# Nanobody mutants against a Caudovirales phage DNA-binding protein

The target is a DNA-binding protein, or possibly one domain of it, from an uncultured Caudovirales phage.

Target sequence: MISLDAKRIVKRFGGRIELWRRLSANGQHISVKTIEKWMERNSIPSARLLILMDLAKKEKLPLDLDEYTIKSK

Starting nanobody (the binder, numbered sequentially): EVQLQASGGGFVQPGGSLRLSCAASGYIFSAFAMGWFRQAPGKEREFVSAIRRSRGGATYYADSVKGRFTISRDNSKNTVYLQMNSLRAEDTATYYCAPGLGLSAGGGFVVLDYWGQGTQVTVSS

Predicted complex (target, then binder):
Amino acid sequence: MISLDAKRIVKRFGGRIELWRRLSANGQHISVKTIEKWMERNSIPSARLLILMDLAKKEKLPLDLDEYTIKSK
Amino acid sequence: EVQLQASGGGFVQPGGSLRLSCAASGYIFSAFAMGWFRQAPGKEREFVSAIRRSRGGATYYADSVKGRFTISRDNSKNTVYLQMNSLRAEDTATYYCAPGLGLSAGGGFVVLDYWGQGTQVTVSS
Repeated sequence: MISLDAKRIVKRFGGRIELWRRLSANGQHISVKTIEKWMERNSIPSARLLILMDLAKKEKLPLDLDEYTIKSK
Repeated sequence: EVQLQASGGGFVQPGGSLRLSCAASGYIFSAFAMGWFRQAPGKEREFVSAIRRSRGGATYYADSVKGRFTISRDNSKNTVYLQMNSLRAEDTATYYCAPGLGLSAGGGFVVLDYWGQGTQVTVSS
């Protein structure tokens, strides 16, 4: 699990329902409830971050994950 | 599948130099920062250096290697490098590369927890 601003990342994809639709269209079996847990916990598994970057590239969505890290101070 | 293949290790005398390479595949290399870590027997894996993904990517070094080691990357070759100069016995370790996210305030590299077999560096006295 990687700590980052999951709410902002999901919003970048159009919100939890739209992200679910885009993932489903690309063969990714990730439920809305799982996406909601990422947002609630500000945490996304490493393998899912790789999938999200691949999705962003395929859909020509600019996304720099370094802008979404959670600073401790 | 994610693959990280580090190479360039070997035996070297104190004061010598080595250049490590890490070829990455199975993910979008240019979307992530890259870091080098090392682990000596009986010790925890420790941070050595990181480089951000962006153009002209900012570099970061553990205090113990500053001024001696230089990290670089070539996104066209999906490869990160570590130039190690003025090597010391304390640098003896297995060196690993890993993708990650940039540093927070306070200096942490957030690793994605993908590791290869690493490459051994032995600095003989």

All structures and binding changes described here are computed predictions, not laboratory measurements.

## 1. Y114V

The predicted effect of Y114V is weaker binding than that of the reference, the best design so far. In the binder's CDR3, Y114 rests against target S46 and L50 and hydrogen-bonds to the A47 backbone. Valine loses that bond and only grazes S46 and L50, apparently too short to replace the ring. A new backbone hydrogen bond from binder D113 to target S46 does not compensate.

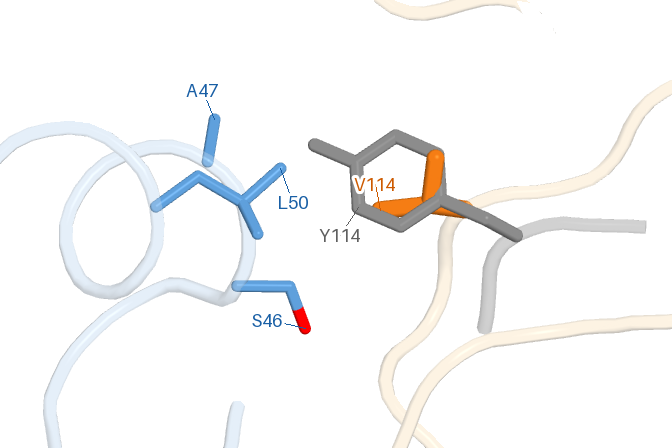
Y114V beside target S46, A47 and L50, with the old side chain gray, the new one orange and target residues blue. Here and below, any dashes link polar atoms that lie close in one sampled model; the text counts only contacts that most of the models share.

## 2. R52Y

Predicted affinity after R52Y stands far below that of the reference. R52, in CDR2, forms a salt bridge with target D66, which neutral tyrosine cannot reproduce. The mutant has no reliable binding pose, suggesting that this charge pair helps position the binder.

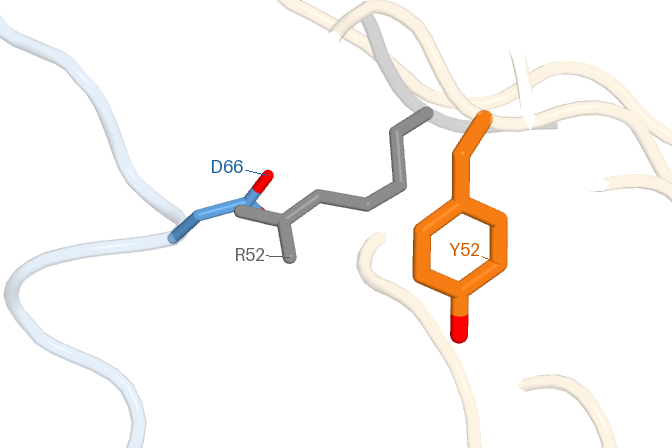
R52Y with target D66.

## 3. L101N

Carrying L101N, the binder is expected to attach much less firmly. L101 of CDR3 nestles against target L4, L65 and T69, and with asparagine no convincing complex emerges. Burying a polar amide against this largely hydrophobic patch is probably costly.

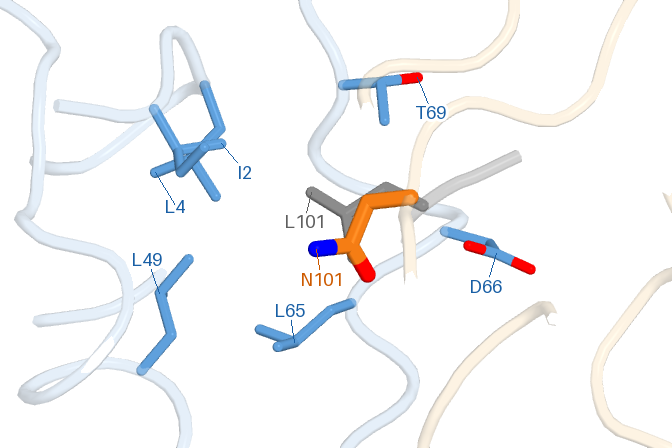
L101N laid onto the earlier pose, with target I2, L4, L49, L65, D66 and T69.

## 4. I28L

The computed verdict on I28L is improved binding. In CDR1, isoleucine lies against target D54 and K57, whereas leucine keeps only the K57 contact. The contacts do not explain the gain, though leucine's different branching may fit the helix surface better. This mutant becomes the reference.

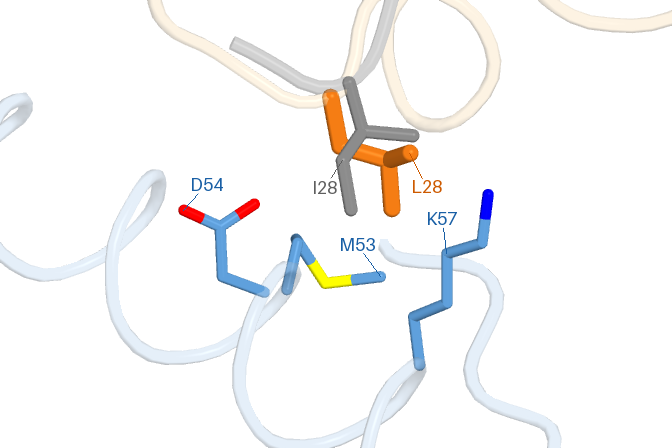
I28L with target M53, D54 and K57.

## 5. F32L

With F32L, predicted affinity decreases sharply. The CDR1 ring of F32 sits among target L50, M53 and L65, and the mutant finds no dependable pose. Leucine is also hydrophobic, so the site seems to need the size or flat shape of phenylalanine.

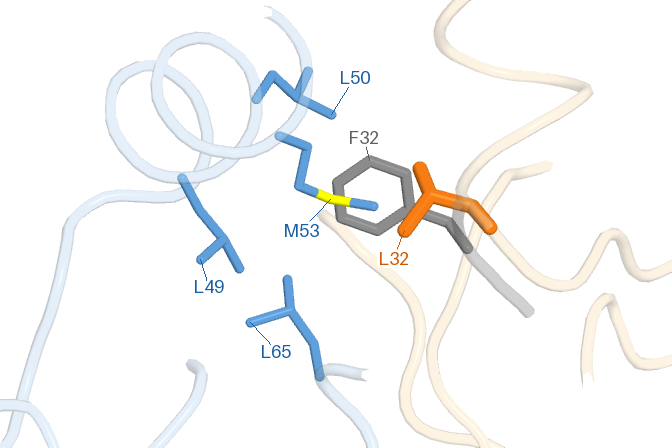
F32L with target L49, L50, M53 and L65.

## 6. Y114M

Y114M is expected to weaken binding. Methionine preserves tyrosine's packing against target S46 and L50 and also touches A47. Reach alone therefore appears insufficient, and a flexible chain may be a poor substitute for a rigid aromatic ring.

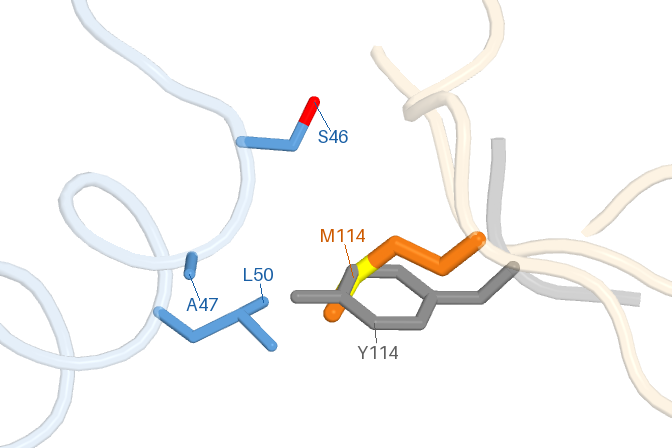
Y114M with target S46, A47 and L50.

## 7. Y114R

Modelled affinity after Y114R falls well below that of the reference. Arginine touches target A47 but gives up tyrosine's contacts with S46 and L50. It probably combines loss of the ring with a charge that has no partner on this neutral surface.

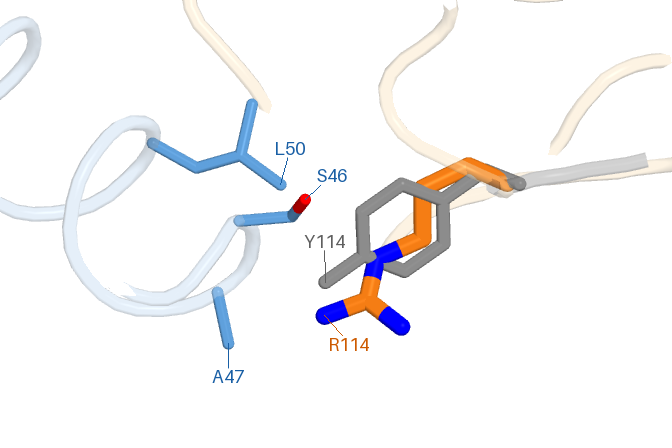
Y114R with target S46, A47 and L50.

## 8. L112M

Carrying L112M, the binder is predicted to hold the target far less firmly. L112, in CDR3, contacts target I2 and S46 and makes a backbone hydrogen bond to S46. Methionine leaves the pose uncertain despite its similar hydrophobicity, which points to a need for leucine's compact, branched shape.

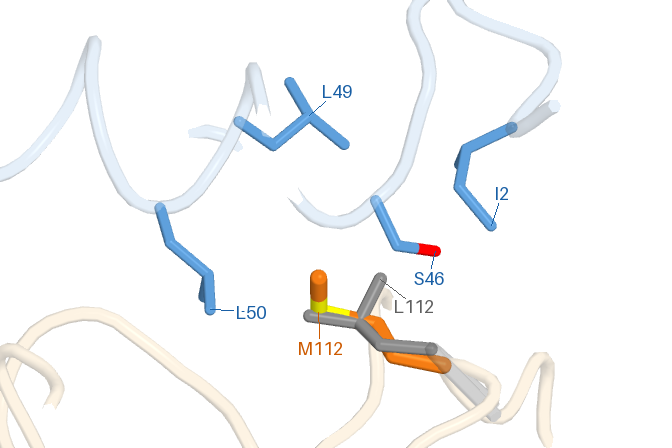
L112M laid onto the earlier pose, with target I2, S46, L49 and L50.

## 9. S54R

For S54R, the predicted verdict is essentially steady binding. S54 of CDR2 has no persistent target contact, while arginine forms a salt bridge with target D64. The added pair may gain little because it is exposed to water, or because binder R53 pairs with D64 already in the starting design. The mutation is not kept.

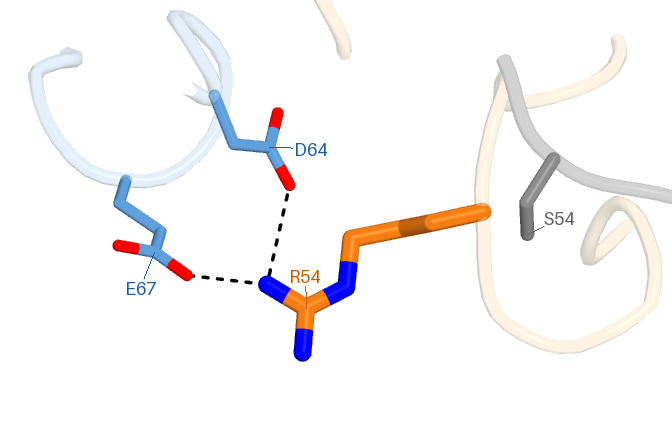
S54R with target D64 and E67.

## 10. R55G

With R55G, affinity is expected to stay about where it is. Neither arginine nor glycine at this CDR2 position touches the target consistently, so the side chain seems dispensable in this design. The reference retains R55.

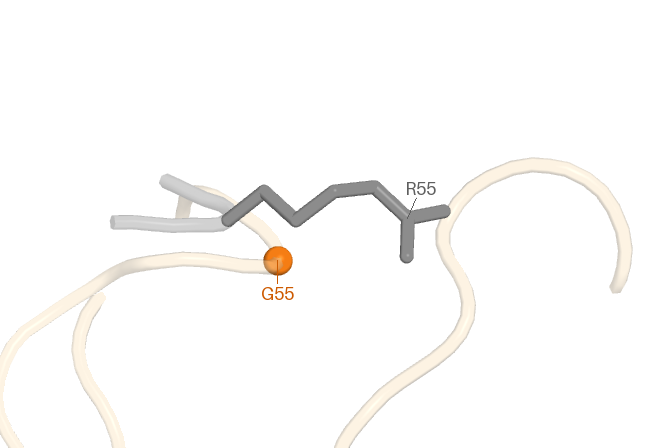
R55G, with no target residue close enough to be drawn.

## 11. L28K

The predicted effect of L28K is much weaker binding. L28 leans on target K57, and the lysine mutant cannot be placed with confidence. Repulsion between the two lysines, replacing a nonpolar contact, is a plausible cause.

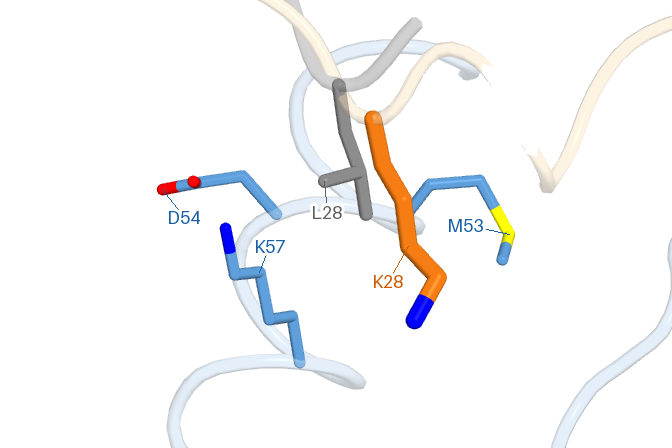
L28K with target M53, D54 and K57.

## 12. L101H

Computed affinity after L101H lies far below that of the reference. Leucine here packs against target L65, whereas histidine yields no trustworthy pose. As with asparagine, a polar group seems unsuited to this hydrophobic site, and the ring may also fit badly.

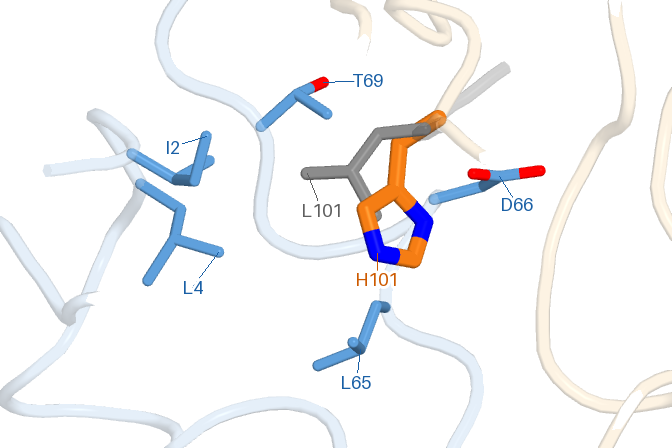
L101H laid onto the earlier pose, with target I2, L4, L65, D66 and T69.

## 13. A31Y

Bearing A31Y, the binder is expected to attach less firmly. A31 of CDR1 touches target M53. Tyrosine keeps that contact and reaches K57, while binder L28 gains contact with target D54. The added contacts do not account for the loss, although the bulky ring may crowd the loop against the helix.

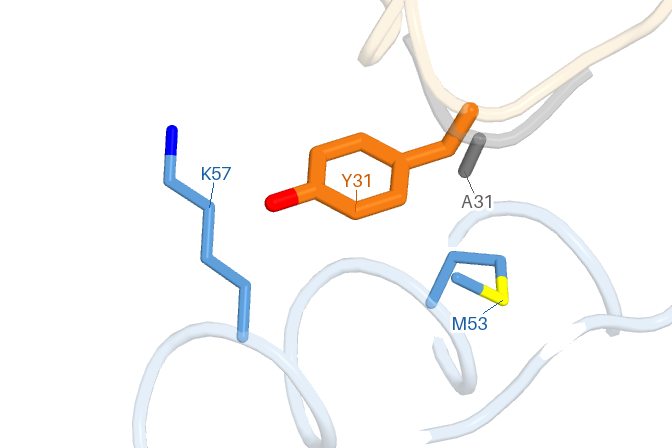
A31Y with target M53 and K57.

## 14. L103E

The modelled verdict on L103E is improved binding. L103, in CDR3, has no lasting target contact, and glutamate only brushes target D66, T69 and K71. The clearer changes involve its neighbors: binder G102 and S104 gain backbone hydrogen bonds to target T69, and S104 packs against target E67. The benefit may thus come from how the loop settles. This mutant becomes the reference.

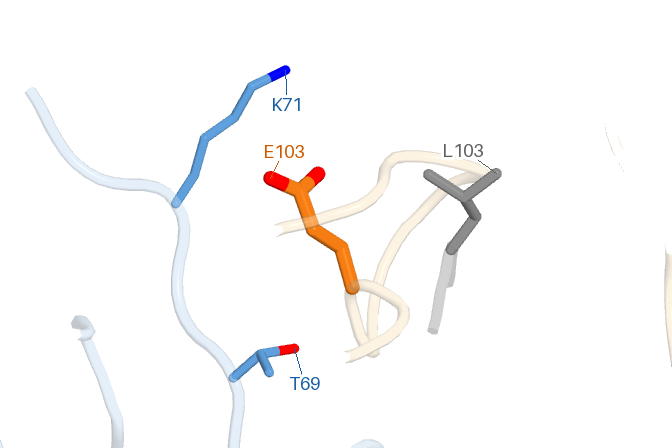
L103E with target T69 and K71, the old binder laid onto the new pose.

## 15. L112K

With L112K, affinity is predicted to drop steeply. Leucine's packing against target I2 and S46 gives way to a complex with no well-defined pose. Like methionine, lysine lacks leucine's branching, and it would also bring a charge close to nonpolar I2.

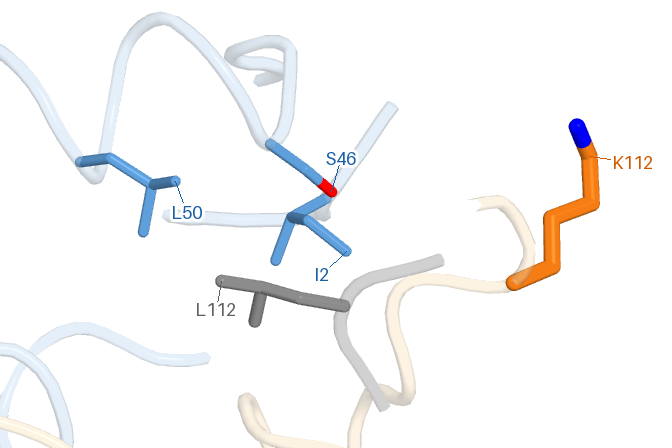
L112K laid onto the earlier pose, with target I2, S46 and L50.

## 16. E103Y

E103Y is predicted to make binding neither appreciably stronger nor weaker. Glutamate's faint contacts with target D66, T69 and K71 disappear, and tyrosine forms no stable ones. The earlier gain at this position therefore seems not to require a negative charge and may owe more to removing leucine. The reference keeps E103.

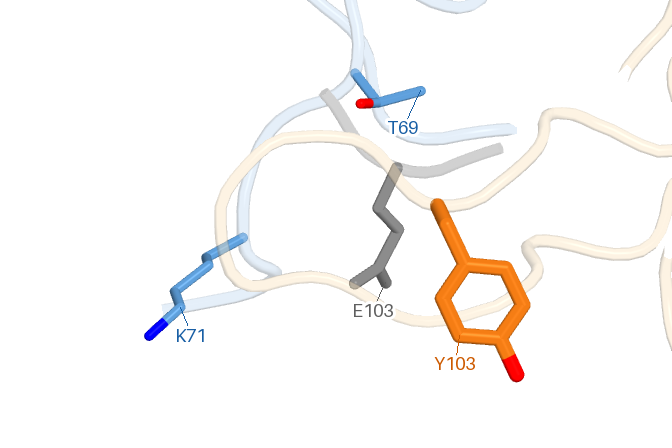
E103Y with target T69 and K71.

## 17. S104R

Predicted affinity after S104R stands above that of the reference. S104, in CDR3, packs against target E67, shares a backbone-to-backbone hydrogen bond with D66, and bonds to T69 through both backbone and side chain. Arginine retains the E67 packing and its own backbone bond to T69, loses the other bonds, and approaches the like-charged target R8. These contacts do not readily explain the gain, though attraction to the acidic stretch around E67 may contribute. This mutant becomes the reference.

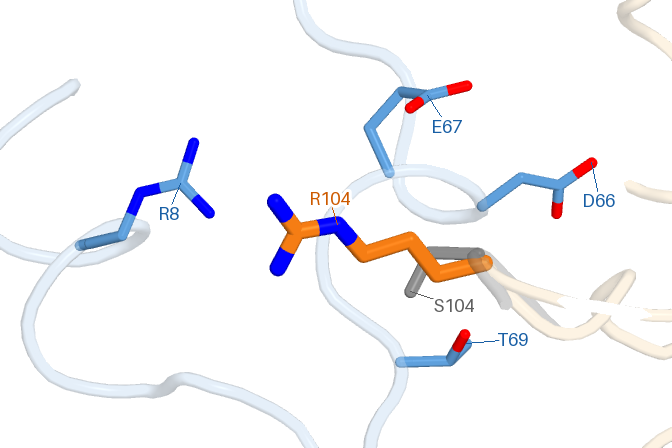
S104R with target R8, D66, E67 and T69.

## Final design

The best design carries I28L+L103E+S104R. It is predicted to bind far better than the starting nanobody, and its interface is modelled with confidence.

Final sequence: EVQLQASGGGFVQPGGSLRLSCAASGYLFSAFAMGWFRQAPGKEREFVSAIRRSRGGATYYADSVKGRFTISRDNSKNTVYLQMNSLRAEDTATYYCAPGLGERAGGGFVVLDYWGQGTQVTVSS

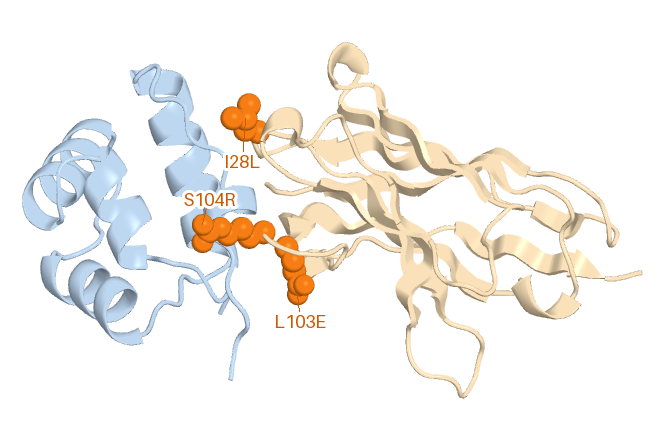
The whole final complex, with the target pale blue, the binder pale orange and side chains that differ from the start as orange spheres.

## What the target wants from a binder

The predictions favor closely fitted nonpolar side chains over the target's hydrophobic surface. Binder F32 supplies an aromatic ring against target L49, L50, M53 and L65, and binder Y114 supplies another against S46 and L50, with a hydrogen bond to the A47 backbone. Leucine is preferred at binder position 101, against target L65 and T69, at 112, against I2 and S46, and at 28, against M53 and K57. Small alanine suits binder position 31. Binder Y27 and V110 also touch the target but are untested.

Along the target's acidic stretch of D64, D66 and E67, the predictions favor positive and hydrogen-bonding partners. In the final model, binder R53 pairs with D64, R55 pairs with E67, S54 bonds to D64 and D66, and R104 lies against E67. The backbone of binder G102 bonds to target D66 and T69, and that of R104 to T69. Arginine is preferred over tyrosine at binder position 52, although its initial salt bridge is absent from the final model. Binder positions 54 and 55 tolerate the substitutions tried, and 103 accepts glutamate or tyrosine.

The predictions argue against polar or charged residues at the binder's leucine positions, added bulk at 31, and loss of the rings at 32 and 114. Even the conservative F32L and L112M fare poorly, so shape appears to matter alongside hydrophobicity, and extra contacts alone do not ensure stronger predicted binding.